# Side-chain replacements in a minibinder for phosphopantetheine adenylyltransferase

The target is bacterial phosphopantetheine adenylyltransferase.

Target sequence: MSITPRAIYAGSFDPLTYGHLNVIERGARIVGELVVAVARNTSKNGVFSTDERIELIREATQHIDNIRIDAFEGLLVEYARKIDARLLLRGLRSVNDFQYEFQMALTNKELWADIDTVFLATEGKYAHVASSLIREIVAMGGSVRGMVPEHVERKLVEKLAPR

Starting binder: MIFPLDDNLSVDLSPAPPGGLAVQFINKDPGIPYDISILVKITKDTPDEIRLRAIIIVENPKTGKTVEVEFLVIIDKDGKLTVKILKRIDQ

Folding the sequences together gives this model.
């Protein structure tokens, strides 16, 4: 295997947030290649198609040269095994969420012994407005400026804002 | 167990029954939004013990200073925690 590991950052990204971008940017700095993996089978309450989510991420990450954007379905650890990505990247909304994420890391290790997990947490500006709350705010006519990239905000308003 | 990472930042590693690890960061200056990365490599997971290496990287975005600390963490069957610093790099 390469000296430099391949990692996966998986999520729905519906929509992509600055919290997600913070994890992508920091993750890309500490791994050899970062695969941003969009989960295909999202909830029926989703806003964007898989292809739309991929394009929104691509536009937001043009400045990062060691990422690849892909889609997957099924168990994340099985996808990781298929592409030989031995690091899972997890964003923590708060450093105090580590206990739950540690149990998930143990479970993933049980499923594939070669998998390891990297957790990224930060305090401050990008803490961690959930995509579901962002969708709710826009649907009620509120502003999400500063929570998502501008191009994402425009697409959200187009799809969700009341008339 | 509390380990200093930066002038205003420490990490508290403690047991989290059953058989888990709790990681808590203590930031004495909330105006500094530290960037924290935790790599966990689990090297043994048996009913008798869990062994892991935790690499914690902290960046102070106001100064650009980074600290990397590698911990060996052993959690025994009773949930007792043993922690040893294997490596520390300050830049």
């Amino acid at each position: 295997m390469s000296i430099t590991p391949r990692a996966i950052y998986a999520g729905s990204f519906d929509p992509l947030t600055y919290g997600h971008l913070n994890v992508i940017e920091r993750g890309a700095r500490i791994v050899g290649e970062l695969v941003v993996a969009v989960a295909r089978n999202t909830s029926k309450n989703g806003v964007f198609s898989t292809d739309e989510r991929i394009e929104l991420i691509r536009e937001a990450t043009q400045h990062i040269d060691n990422i690849r954007i892909d889609a997957f379905e099924g168990l994340l650890v099985e996808y990781a095994r298929k592409i030989d990505a031995r690091l899972l990247l997890r964003g923590l909304r708060s450093v105090n969420d580590f206990q739950y994420e540690f149990q998930m890391a143990l479970t993933n290790k049980e499923l594939w012994a070669d998998i390891d997990t990297v957790f990224l947490a930060t305090e401050g500006k990008y803490a961690h407005v959930a995509s579901s709350l962002i969708r709710e705010i826009v649907a009620m006519g509120g502003s999400v400026r500063g929570m998502v990239p501008e191009h994402v905000e425009r697409k959200l308003v187009e799809k969700l804002a009341p008339r | 167990m509390i380990f200093p990472l930066d002038d205003n930042l420490s990490v508290d590693l403690s047991p989290a029954p059953p058989g888990g690890l709790a990681v808590q960061f203590i930031n004495k200056d909330p105006g500094i939004p530290y960037d924290i990365s935790i790599l966990v490599k689990i090297t043994k997971d048996t009913p008798d013990e869990i062994r892991l290496r935790a690499i914690i990287i902290v960046e102070n975005p106001k100064t650009g200073k980074t600290v990397e600390v590698e911990f060996l963490v052993i959690i025994d069957k009773d949930g007792k925690l043993t922690v040893k610093i294997l490596k520390r790099i300050d830049q």

All structures and binding outcomes here are computed predictions, not measurements.

## Isoleucine 42 to aspartate

The binder's Ile42 rests against target Leu106 and Lys109, with a backbone hydrogen bond to the lysine. What does aspartate do here?

The modelled interface deteriorates, and the starting design remains the current lead. No reliable bound arrangement emerges, possibly because a short, charged side chain suits this greasy helical patch poorly.

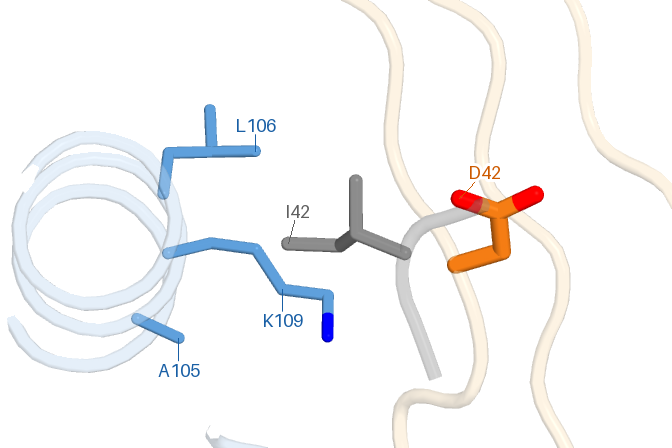
Isoleucine 42 to aspartate, with the old side chain gray, the new one orange, and target Ala105, Leu106 and Lys109 blue. In every panel, a dashed line is a polar contact in that particular model; the description keeps to bonds found in a majority of the models.

## Aspartate 35 to glutamate

Binder Asp35 lies against target Arg26 and hydrogen-bonds to Thr122. Does a longer acid matter?

The modelled interface improves greatly, making this variant the current lead. Glu35 keeps the Arg26 contact, binder positions 34 and 35 lose their bonds to Thr122, and binder Phe25 and Ile36 now meet target Glu123. A local shift may help, though the contacts do not explain so large a gain.

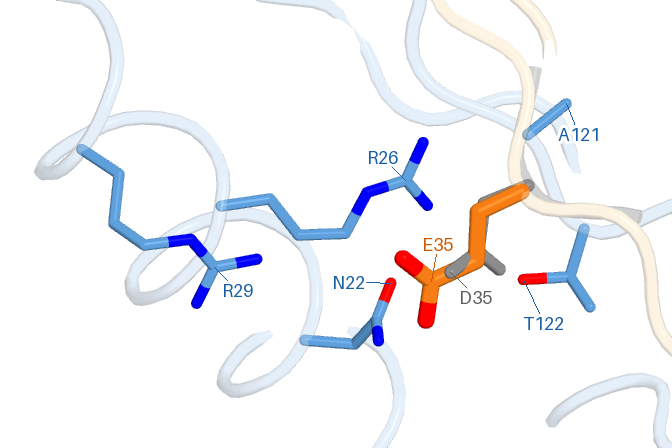
Aspartate 35 to glutamate, beside target Arg26 and Thr122.

## Serine 37 to arginine

Binder Ser37 only grazes target Arg26, Phe119 and Leu120. How does arginine fare?

It is predicted to destabilize the complex, so serine stays. Arg37 reaches target Ile30 and Leu120, but placing a positive charge near Arg26 may cost more than those contacts return.

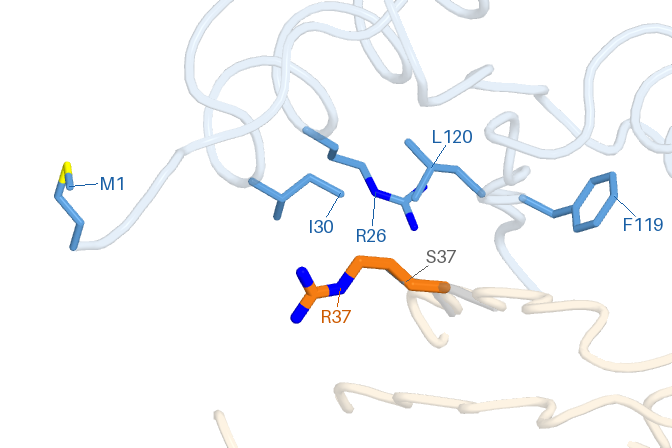
Serine 37 to arginine, among target Arg26, Ile30, Phe119 and Leu120.

## Alanine 54 to leucine

Binder Ala54 has no lasting contact with the target. What follows from replacing it with leucine?

The modelled interface improves, and Leu54 joins the current lead. It merely brushes target Phe98, so it may act by filling space among the binder's own interface side chains.

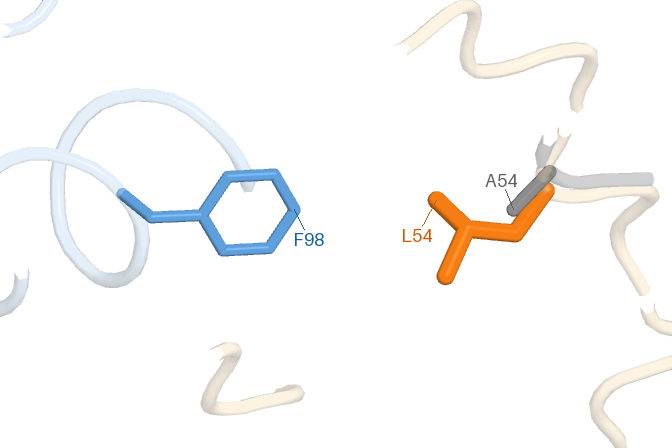
Alanine 54 to leucine, near target Phe98.

## Isoleucine 50 to glutamine and leucine 54 to arginine

Binder Ile50 leans on target Leu106, while binder Leu54 skims target Phe98. What if they become glutamine and arginine?

The modelled interface deteriorates sharply, and neither replacement is kept. The binder cannot be placed with confidence. Burying polar groups against a hydrophobic surface is a likely cause, but the two effects cannot be separated.

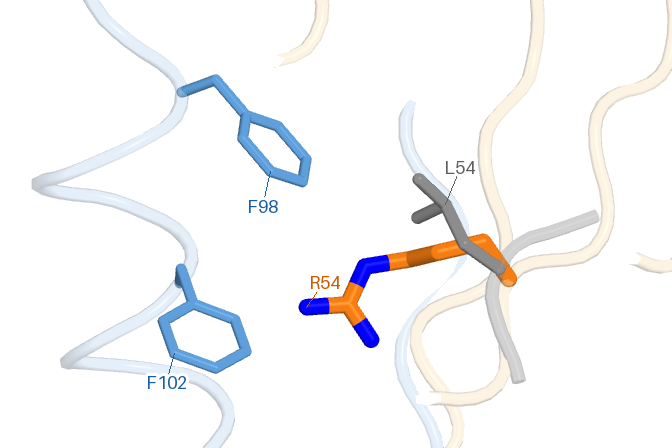
Leucine 54 to arginine, with target Phe98 and Phe102.

## Aspartate 45 to leucine and proline 61 to leucine

Binder Asp45 scarcely reaches target Leu106, and Pro61, in a binder loop, has no regular target partner. What does leucine at both positions do?

The pair is predicted to stabilize the complex and is carried forward. Leu45 settles against target Lys109 and Glu110, while Leu61 stays out of contact. Binder Glu35 gains a salt bridge to target Arg26, and binder Ile42 loses target Ala105. Removing an acid near Glu110 plausibly helps, although neither replacement is tested alone.

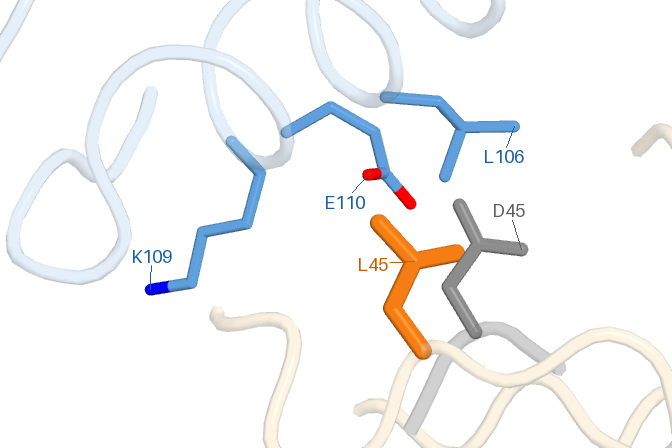
Aspartate 45 to leucine, beside target Leu106, Lys109 and Glu110.

## Tyrosine 34 to isoleucine and glutamate 35 to aspartate

Binder Tyr34 touches target Glu123 and pairs with its backbone, and binder Glu35 forms a salt bridge with target Arg26. How do isoleucine and aspartate compare?

Together they improve the modelled interface and enter the current lead. Both preserve those contacts, and Asp35 adds a hydrogen bond to target Thr122. Binder Val23 and Ile36 gain target Val95, and binder Ser37 bonds to Arg26, though binder Ile38 loses its packing against target Phe119. The strand may sit better overall, but this variant alone cannot assign the credit.

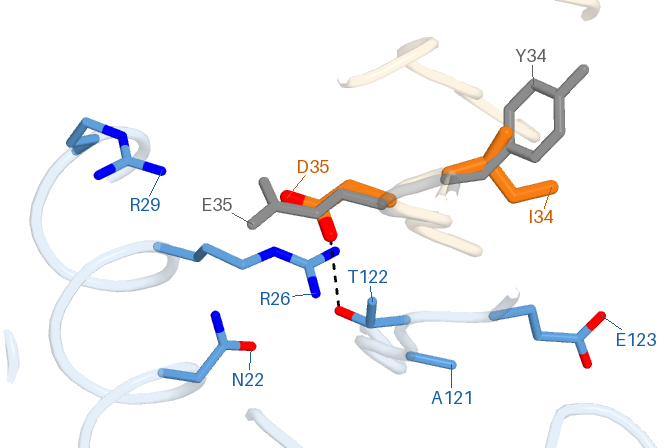
Tyrosine 34 to isoleucine and glutamate 35 to aspartate, with target Arg26, Thr122 and Glu123.

## Valine 40 to serine and leucine 45 to histidine

Binder Val40 nestles among target Phe98, Phe102 and Phe119 and pairs with the Thr117 backbone. Binder Leu45 meets target Lys109 and Glu110. What happens with serine and histidine?

The modelled interface is about as good as before, so the current lead stands. Ser40 retains only the backbone bond, while His45 touches target Leu106 and hydrogen-bonds to Glu110. These contacts, plus new packing by binder Ile38 and Ile42, may offset the loss of valine.

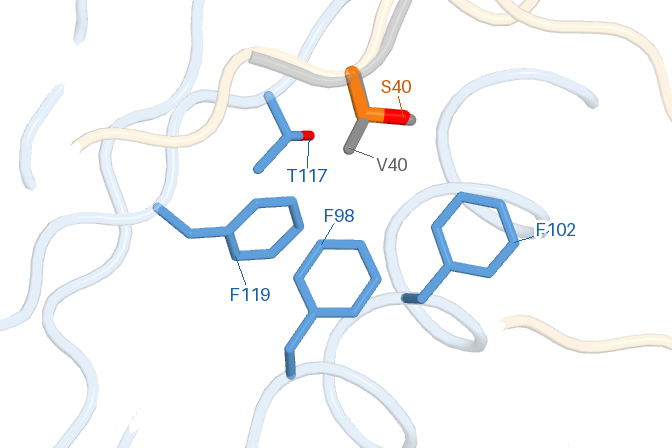
Valine 40 to serine, among target Phe98, Phe102, Thr117 and Phe119.

## Aspartate 35 to glutamate, beside isoleucine 34

Binder Asp35 now has both a salt bridge to target Arg26 and a hydrogen bond to Thr122. What does glutamate do in this setting?

Predicted stability is essentially unchanged, and aspartate stays. Glu35 keeps the salt bridge without the Thr122 bond, so its earlier advantage seems to depend on its surroundings. With either acid serving here, Ile34 probably explains the gain when positions 34 and 35 change together.

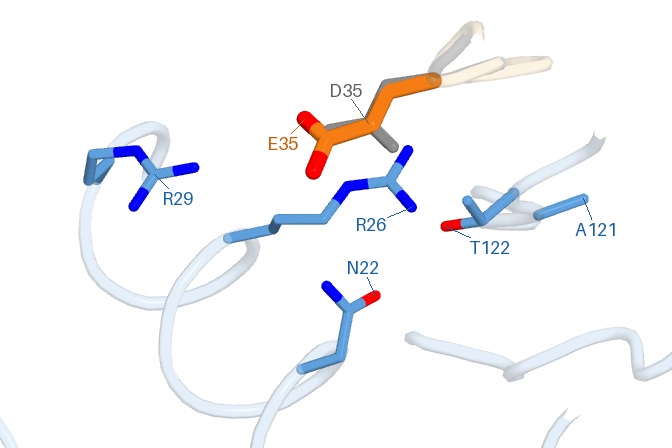
Aspartate 35 to glutamate, with target Arg26, Ala121 and Thr122.

## Valine 23 to phenylalanine

Binder Val23 sits against target Val95 and Phe98. What is the effect of an aromatic ring?

The replacement is predicted to destabilize the complex severely and is dropped. Phe23 holds only Phe98, and binder Ile36 loses its packing against target Val95, Ala121 and Glu123. The ring probably crowds the neighbouring strand out of position.

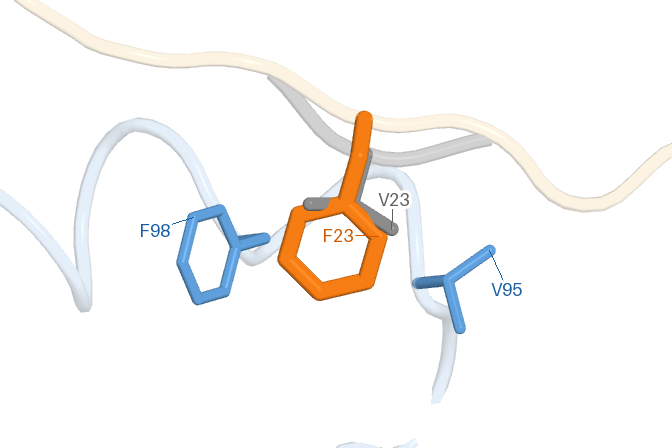
Valine 23 to phenylalanine, beside target Val95 and Phe98.

## Proline 33 to arginine

Pro33, in a binder loop, lightly brushes target Glu123 and Gly124. Does arginine change things?

The modelled interface holds level, and proline remains. Arg33 makes only glancing contact with those residues and target Lys125, suggesting a peripheral position.

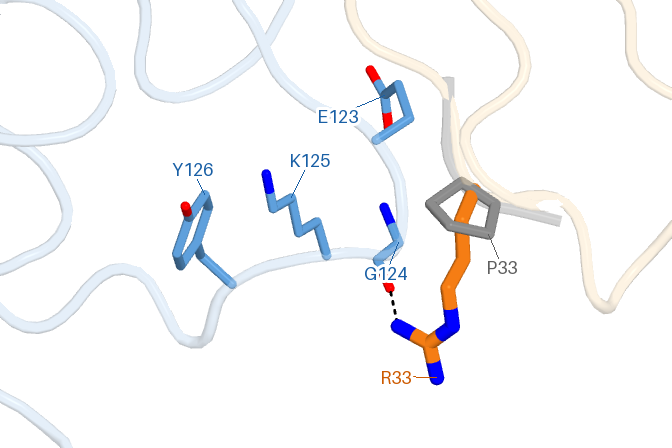
Proline 33 to arginine, near target Glu123, Gly124 and Lys125.

## Phenylalanine 25 to isoleucine

Binder Phe25 covers target Val95. How does isoleucine perform?

There is little predicted difference, so the current lead is retained. Ile25 also reaches Val95, which suggests that this hydrophobic contact needs no ring.

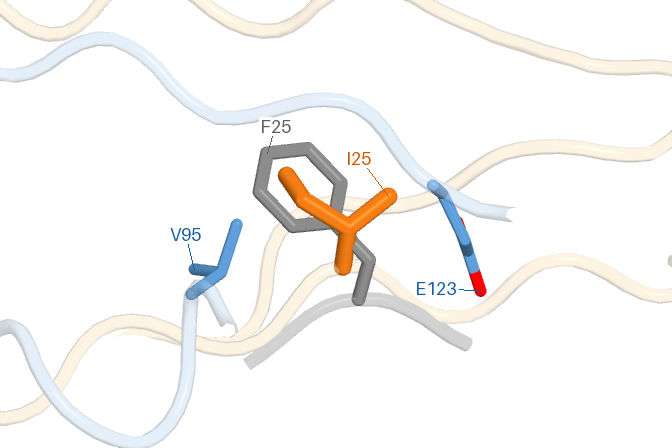
Phenylalanine 25 to isoleucine, with target Val95 and Glu123.

## Leucine 21 to glutamine

Binder Leu21 contacts target Phe98 and Phe102. What comes of putting glutamine there?

The modelled interface deteriorates, and leucine is kept. Gln21 loses Phe98, and nearby binder residues lose target Gln99 and Val95. New hydrogen bonds elsewhere, to target Glu123 and Gly124, apparently cannot make up for a polar amide on this aromatic patch.

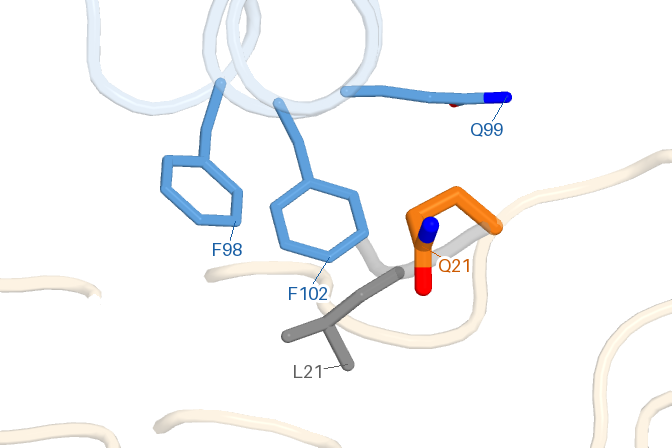
Leucine 21 to glutamine, beside target Phe98, Gln99 and Phe102.

## Isoleucine 34 to glutamine and isoleucine 50 to valine

Binder Ile34 lies along target Glu123 and bonds to its backbone, while binder Ile50 meets target Leu106. What do glutamine and valine bring?

This variant is predicted to destabilize the complex and is set aside. Gln34 keeps just the backbone bond, and the shorter Val50 hardly reaches Leu106. Looser packing at either site could be responsible.

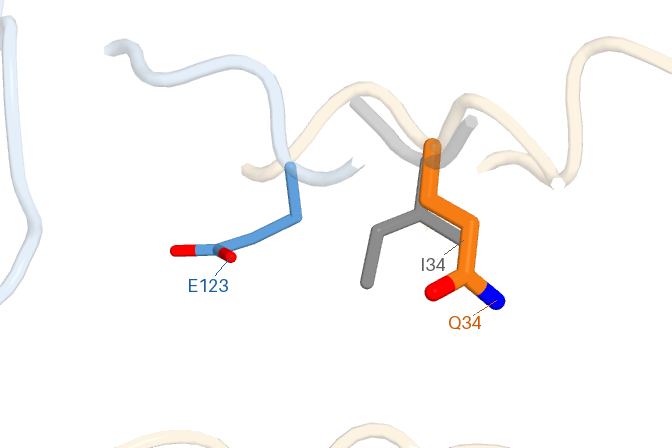
Isoleucine 34 to glutamine, next to target Glu123.

## Glycine 19 to asparagine and isoleucine 42 to tryptophan

Gly19, in a binder loop, grazes target Gln103, and binder Ile42 rests on target Leu106 and Lys109. How do two larger residues fare?

The modelled interface deteriorates, leaving the current lead in place. Asn19 hydrogen-bonds to Gln103, and Trp42 adds target Phe102 and Ala105. However, binder Ala22, Ile36 and Val40 lose target Gln99, Val95 and Phe102, respectively. Either replacement may be disturbing the wider fit.

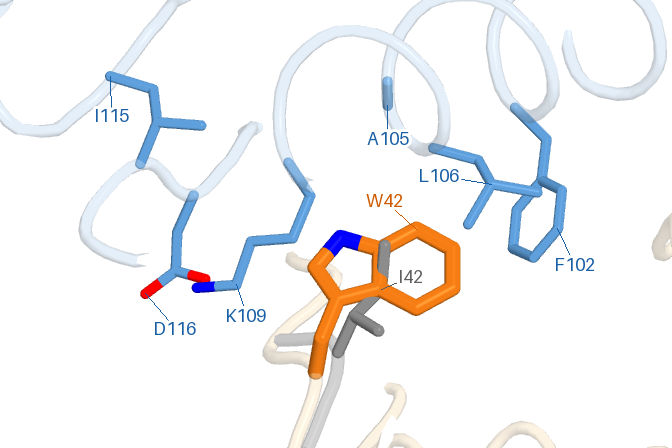
Isoleucine 42 to tryptophan, among target Phe102, Ala105, Leu106 and Lys109.

## The best design

The top-ranked variant carries tyrosine 34 to isoleucine, aspartate 45 to leucine, alanine 54 to leucine and proline 61 to leucine. Its interface is modelled with confidence and is predicted to be far better than the starting one.

Final binder: MIFPLDDNLSVDLSPAPPGGLAVQFINKDPGIPIDISILVKITKLTPDEIRLRLIIIVENLKTGKTVEVEFLVIIDKDGKLTVKILKRIDQ

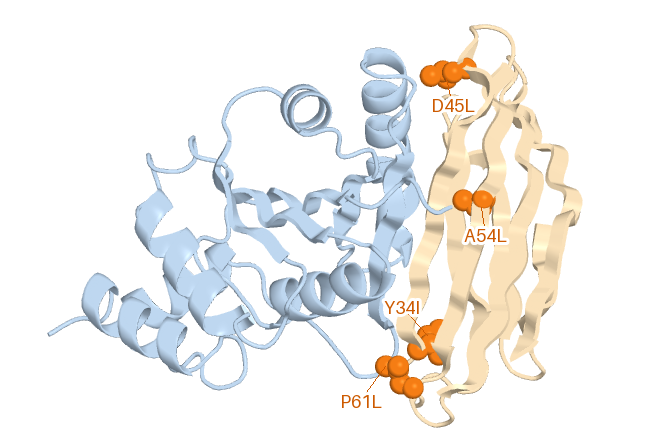
The final complex, with the target pale blue, the binder pale orange and the side chains that differ from the start as orange spheres.

## What this target wants from a binder

The predictions favor a binder strand whose positions 34, 36, 38 and 40 pair with the target backbone at Glu123, Ala121, Phe119 and Thr117. Isoleucine appears to suit position 34, and either acid at 35 complements target Arg26.

They also favor moderately sized hydrophobic side chains facing the target helix from Val95 to Glu110: binder Leu21, Val23, Ile42 and probably Ile50, supported by Leu54. Binder position 25 accepts phenylalanine or isoleucine, and 45 seems better without an acid.

In the binder, the models argue against a ring at 23, arginine at 37, aspartate at 42, glutamine at 21, and polar residues at 50 and 54 together. Extra contacts at one position need not improve predicted binding when neighbouring residues lose theirs.